Student: The target is the ribosomal silencing factor RsfS from Spirochaetota: MKKEQEIAKEFIKILDDKKVEDISCIMISEALPIADYFIIGTVQSSHQVSAIVKEAEDLARKFNFRIINRHATEQNGWFLLDFNIVIIHLFTPEMREYYQLENLWKKYAVNKESLEPLKH

The starting nanobody, numbered sequentially along its chain, is: QVQLVESGGGLVQAGGSLRLSCAVSGRTSSIAAVGWFRQAPGKEREFVAGILLPYNYTYVADSAKGRFTISRDNAKNSVYLQMDSLKPEDTALYYCAAGTRPVTLKEAEEEDFDYWGQGTQVTVSS

This is the structural model for those sequences.
């Protein structure tokens, strides 16, 4: 398993442990040169996001990542956590439906457990 | 609401350079994408370059690749189009546009953008 895949799975585990809903993953490196993976999920409150940020930052330090954005950027229910290799997008339910971010790069979606491409 | 004001157009000789500015005001925190379009006389409006603000990711259309560069200045809430090695074919009315959602810049269409400026004229003489 590639190191990038191991790292992405660790972030997905954090989100799953914190009860993030509807977690999806995009191999964004196939579309944009900004990260290897997008990880997308639904959250219900900023408190839930704060708990995720704390654990995600600890994980990033453990793997000695260069942290590009050390704090969540919040814009109307959209929380963006940029860890260079992985960019985590957390949305309130309403804003997830509004932005439809994963639909934009749907053909690069991968299974969140195996990180293998999904069938179209 | 969001307002966009273009500036920096003018007359320039072929091979010259111009820098266009797009000043963004109003509810600027709601903007996820900014693009430059142009419309030459007798032609449809076409995408030239754009930026996805959350990722600071830029894309330039093939017709301008290697000659145009898009950038931003967050302190001034402005987006710039640096146009080098200008050709008479670049003569057009240039528009700044902004969208509230991320878009696929490689396939950007007018419908992807919610707010538009009034345009600034660029004329390249031979």
């Amino acid at each position: 398993m590639k190191k990038e895949q191991e790292i992405a799975k660790e972030f997905i585990k954090i989100l799953d442990d914190k009860k993030v809903e509807d977690i999806s993953c995009i191999m964004i490196s196939e579309a944009l040169p900004i990260a290897d993976y997008f990880i997308i999920g639904t959250v219900q409150s900023s408190h839930q996001v704060s708990a995720i940020v704390k654990e995600a930052e600890d994980l990033a330090r453990k793997f000695n990542f260069r942290i590009i954005n050390r704090h969540a950027t919040e814009q109307n229910g959209w929380f963006l956590l940029d860890f260079n290799i992985v960019i985590i997008h957390l949305f309130t339910p309403e804003m997830r439906e509004y932005y439809q971010l994963e639909n934009l790069w749907k053909k690069y979606a991968v299974n969140k457990e195996s990180l293998e491409p999904l069938k179209h | 609401q969001v307002q966009l004001v273009e500036s920096g157009g003018g007359l320039v000789q072929a091979g010259g350079s111009l820098r266009l500015s797009c000043a963004v005001s109003g509810r600027t925190s709601s903007i996820a994408a900014v693009g430059w379009f142009r419309q030459a006389p007798g032609k449809e409006r076409e995408f030239v370059a754009g930026i996805l603000l959350p990722y600071n990711y830029t894309y330039v259309a093939d017709s301008a690749k290697g000659r145009f560069t898009i950038s931003r200045d967050n302190a001034k809430n402005s987006v710039y189009l640096q146009m080098d090695s200008l050709k008479p074919e670049d003569t057009a009315l240039y528009y700044c546009a902004a969208g509230t959602r991320p878009v696929t810049l490689k396939e950007a269409e007018e419908e992807d953008f919610d707010y538009w400026g009034q345009g600034t004229q660029v004329t390249v003489s031979s």

Tutor: Every structure and binding effect discussed here is a computational prediction, not a measurement.

Student: What does Y55M/P102L do to the nanobody?

Tutor: Predicted affinity is far lower. In the starting design, Y55 in CDR2 lies against the target's I34, F38, L80, I87 and H89, and hydrogen-bonds to H89. P102 in CDR3 meets the target's W78, Y99 and L101. The mutant has no reliable pose, and neither change can be blamed alone. The starting design remains the template.

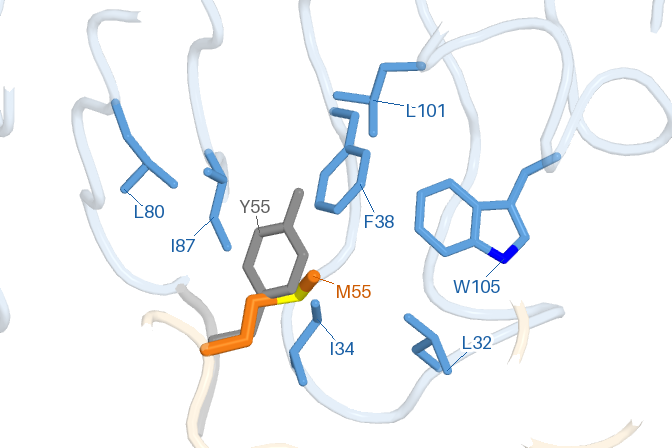
Y55M is overlaid on the earlier pose near target I34, F38 and L80, with the old side chain gray, the new one orange and target residues blue. Throughout, dashed lines are the polar contacts of just the one model drawn; the text counts only contacts that most of the models share.

Student: And Y55H alone?

Tutor: It comes out far behind in the prediction, with no dependable placement. Histidine keeps a ring and can hydrogen-bond, but it is smaller and more polar, so it may neither fill this largely hydrophobic patch nor reach the target's H89.

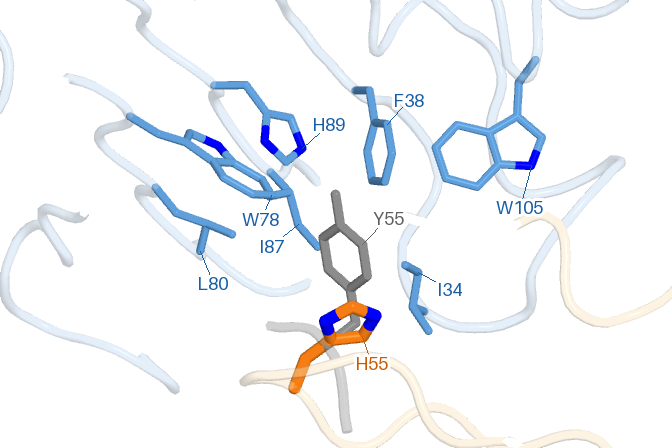
Y55H is overlaid on the earlier pose beside target I34, F38 and H89.

Student: What about T100R/R101K in CDR3?

Tutor: Predicted affinity increases, and this mutant becomes the template. T100 hydrogen-bonded to the target's Y98, whereas R100 only grazes Y98 and Y99. K101 rests against both of these helix tyrosines, as R101 did, and adds a hydrogen bond to the Y98 backbone. That bond may help, but the changes come together, so the credit cannot be divided.

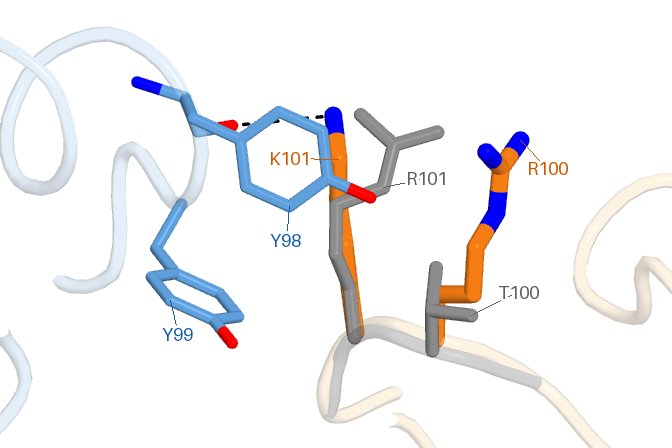
T100R/R101K is shown with target Y98 and Y99.

Student: Next door, how does P102H fare?

Tutor: It ranks far worse. The template's P102 nestles against the target's W78 and L101, while the histidine mutant cannot be placed with confidence. Proline probably supplies both a compact nonpolar surface and a constrained loop shape, which would also fit the earlier result involving leucine.

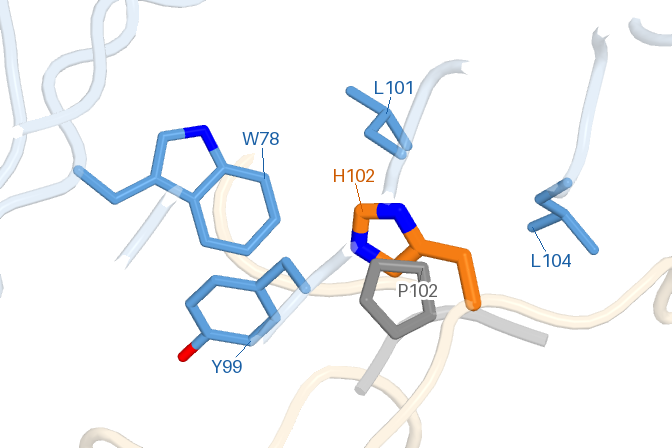
P102H is shown among target W78, Y99, L101 and L104.

Student: What happens with A32N in CDR1?

Tutor: This one comes out ahead in the prediction and is carried forward. A32 had no consistent contact with the target, but N32 lies against the target's W78. The longer side chain seems to bridge a gap that alanine leaves open.

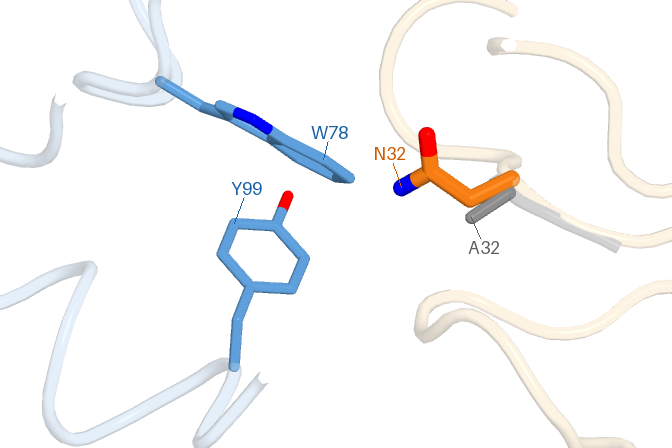
A32N is shown near target W78 and Y99.

Student: And Y57I in CDR2?

Tutor: Predicted affinity decreases sharply, and no trustworthy pose emerges. Y57 covers L32, P33 and I34 in a target loop. Aromatic rings often stack well on proline, and a shorter, branched isoleucine probably cannot replace that broad face.

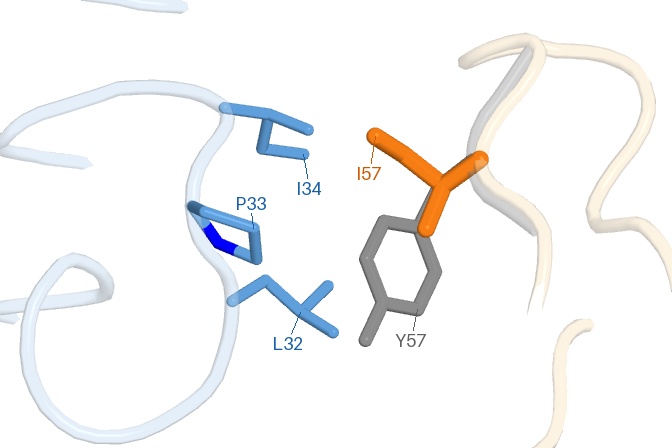
Y57I is shown beside target L32, P33 and I34.

Student: How does Y55E compare with the template?

Tutor: It ranks far worse, with its position on the target uncertain. Glutamate could in principle accept a hydrogen bond from the target's H89, but it would bring a charge into the nonpolar surroundings of the tyrosine ring, which is likely costly.

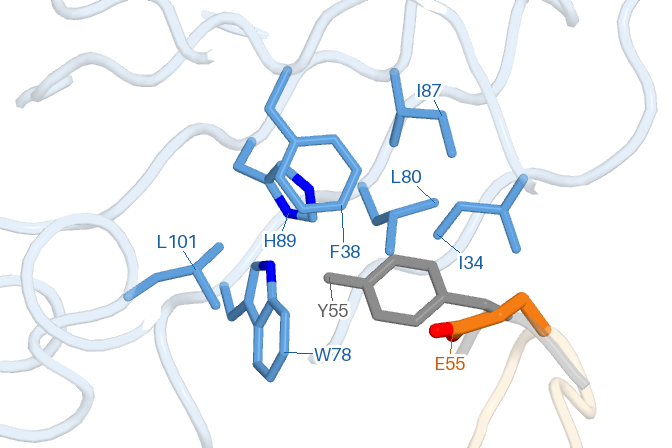
Y55E is overlaid on the earlier pose among target F38, L80, I87 and H89.

Student: What about Y55I?

Tutor: Predicted affinity is much lower, again without a reliable pose. Isoleucine is hydrophobic like the target's I34, L80 and I87, but lacks tyrosine's reach, flat ring and hydroxyl. Hydrophobicity alone appears insufficient here.

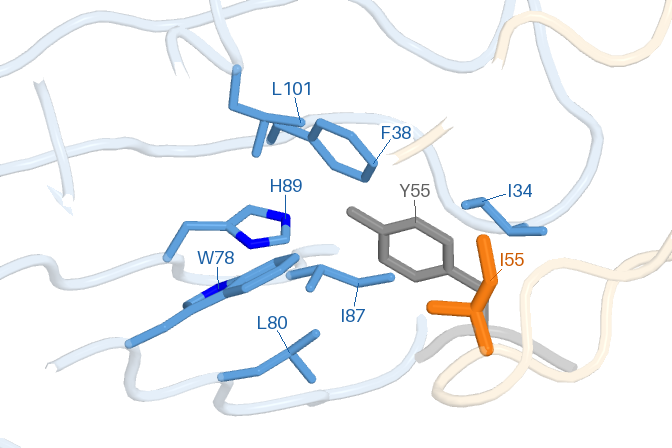
Y55I is overlaid on the earlier pose near target I34, L80 and I87.

Student: And Y55F?

Tutor: It comes out far behind in the prediction. F55 still meets the target's I34, F38, L80 and H89 and picks up W78, but the I87 contact and the hydrogen bond to H89 disappear. Elsewhere, the nanobody's N32 gains a hydrogen bond to the target's Y99, while K101 stops resting on that residue. Since phenylalanine lacks only the hydroxyl, this suggests that the bond to H89 matters greatly.

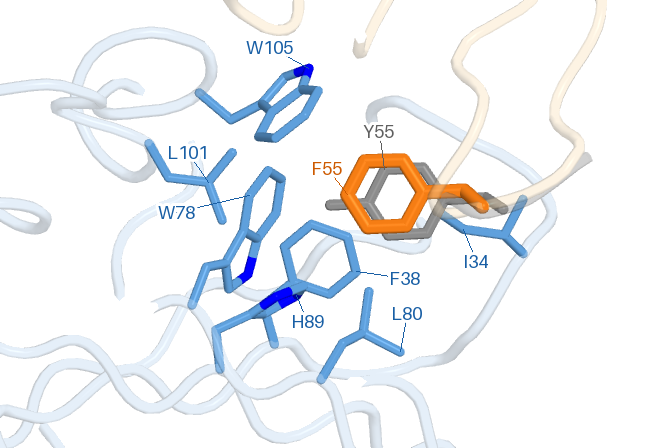
Y55F is shown with target I34, F38, W78, L80 and H89.

Student: What does T104N do in CDR3?

Tutor: Predicted affinity is higher, so it joins T100R/R101K and A32N in the template. T104 merely brushed L104 and W105 on a target helix, whereas N104 settles against W105. The nanobody's K106 also gains a hydrogen bond to the backbone of the target's A31. The flat amide may fit the tryptophan better, and the loop may adjust around it.

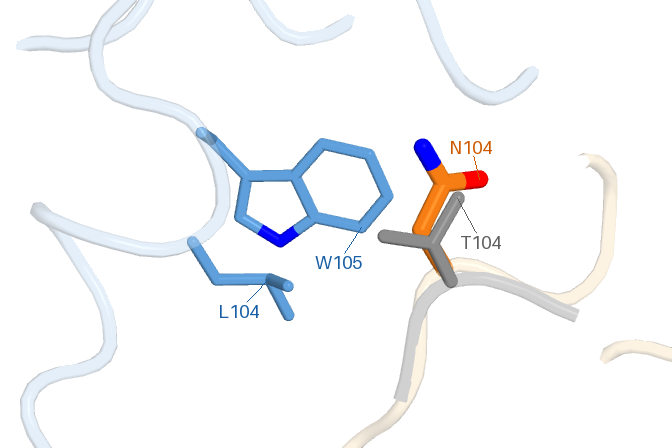
T104N is shown beside target L104 and W105.

Student: How about P54Y in CDR2?

Tutor: It ranks worse. P54 rested on the target's W78. Y54 keeps that contact, reaches the target's H71 and forms a hydrogen bond through its own backbone to N69. The nanobody's N32 also comes against W78. These added contacts do not explain the decline, though proline may help hold the neighboring Y55 in position.

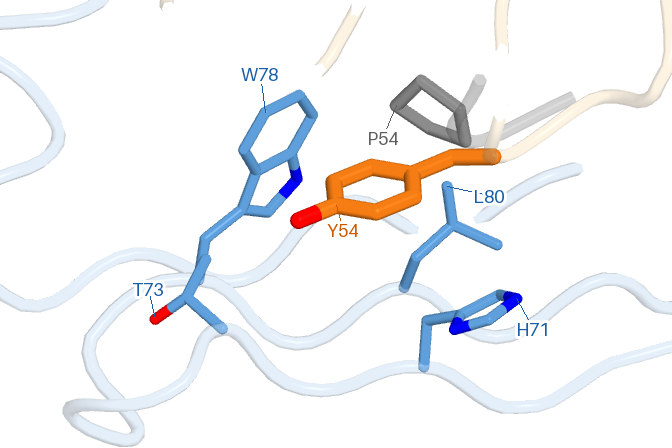
P54Y is shown near target H71, T73, W78 and L80.

Student: What comes of L52G/Y57L?

Tutor: Predicted affinity decreases steeply, and the pose is unresolved. The nanobody's L52 in CDR2 only skimmed the target's L32, while Y57 covered L32, P33 and I34. Losing the ring could be enough, judging by Y57I, but glycine may also loosen CDR2.

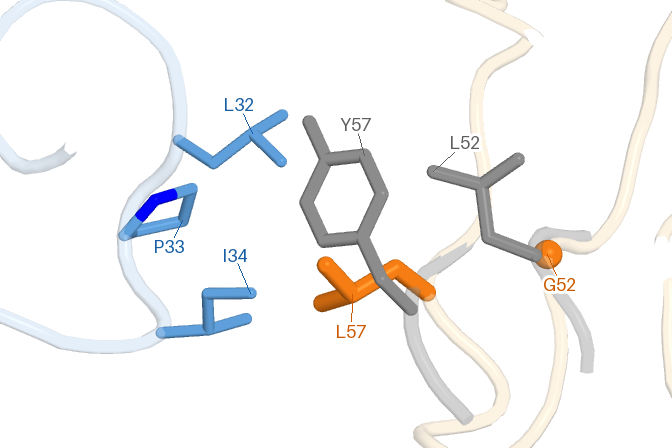
L52G/Y57L is shown with target L32, P33 and I34.

Student: And L52F/V103L?

Tutor: The pair comes out behind in the prediction. F52 lies against the target's W78, in place of leucine's light touch on L32. In CDR3, V103 grazed the target's L104, and L103 grazes both L104 and W105. The backbone of the nanobody's S29 gains a hydrogen bond to the target's N76. Meanwhile Y55 picks up the target's L32 but loses L80, I87 and its hydrogen bond to H89. That disturbance plausibly outweighs the gains, although either change could cause it.

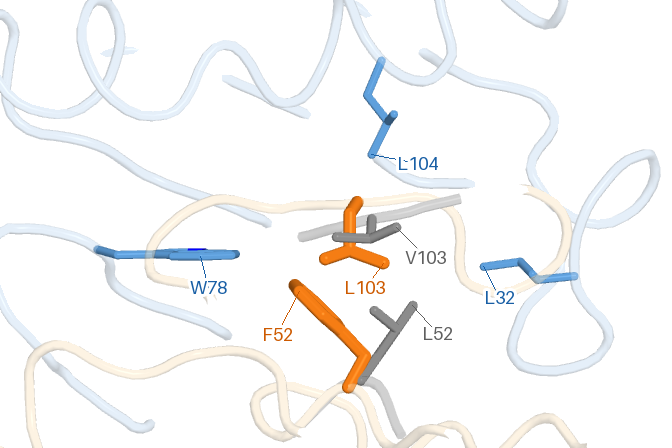
L52F/V103L is shown with target L32, W78 and L104.

Student: What about L52W/N104I?

Tutor: Predicted affinity is far lower, with no credible pose in which to read new contacts. Tryptophan is much bulkier than the leucine that skimmed the target's L32, and isoleucine removes the amide that lay against the target's W105. Either or both could be responsible.

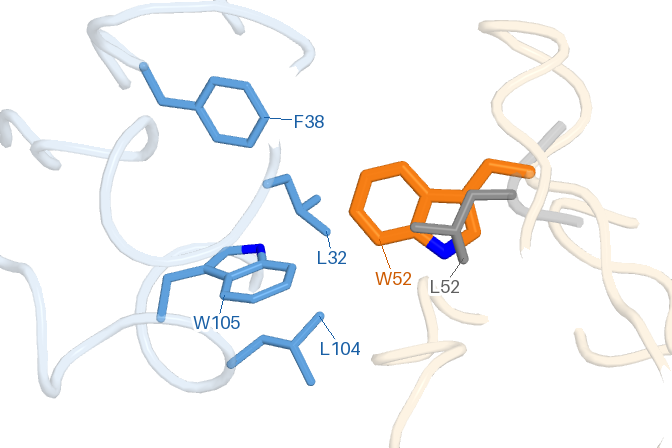
L52W, from L52W/N104I, is shown near target L32, F38, L104 and W105.

Student: How does L52T do by itself?

Tutor: It ranks far worse. T52 loses even the light contact with the target's L32, the pose shifts, and the nanobody's Y55 loses both the target's I87 and its hydrogen bond to H89. Although L52 hardly meets the target, it probably supports CDR2 so that Y55 sits properly. That reading also fits the mutants containing glycine, phenylalanine or tryptophan there.

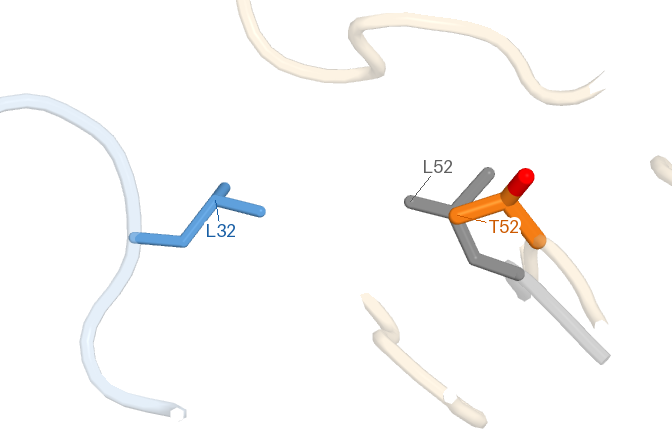
L52T is shown beside target L32.

Student: Which design is best overall?

Tutor: The template carrying A32N/T100R/R101K/T104N, which ranks far better than the start and has a confidently predicted interface.

Its sequence is: QVQLVESGGGLVQAGGSLRLSCAVSGRTSSINAVGWFRQAPGKEREFVAGILLPYNYTYVADSAKGRFTISRDNAKNSVYLQMDSLKPEDTALYYCAAGRKPVNLKEAEEEDFDYWGQGTQVTVSS

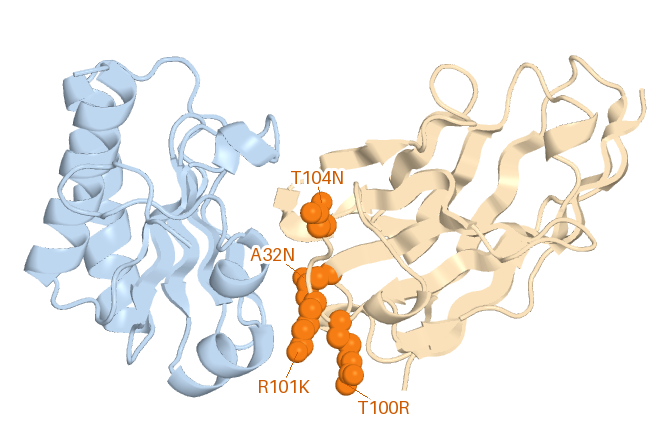
The final complex shows the target in pale blue, the nanobody in pale orange and the side chains that differ from the start as orange spheres.

Student: So what does this target want from a binder?

Tutor: The predictions favor two tyrosines in CDR2. Y55 fills the patch formed by the target's I34, F38, L80 and I87 while hydrogen-bonding to H89, and Y57 covers the target's L32, P33 and I34. They also favor the nanobody's L52 as a likely support, and compact prolines at 54 and 102 against the target's W78, with P102 also meeting Y99 and L101.

Around that core, they favor polar side chains next to the target's aromatic residues. In the best design, N32 hydrogen-bonds to Y99, and N104 lies on W105. K101, introduced together with R100, rests on Y98 and Y99 and bonds to the Y98 backbone. Further hydrogen bonds join the nanobody's K106 to the target's A31 backbone, and its S29 backbone to the target's Q75.

The predictions argue against removing the hydroxyl at nanobody position 55, trading either tyrosine for an aliphatic residue, putting bulky rings in place of the prolines, or resizing L52. New contacts seem to be worth little when they cost Y55 its hydrogen bond to the target's H89.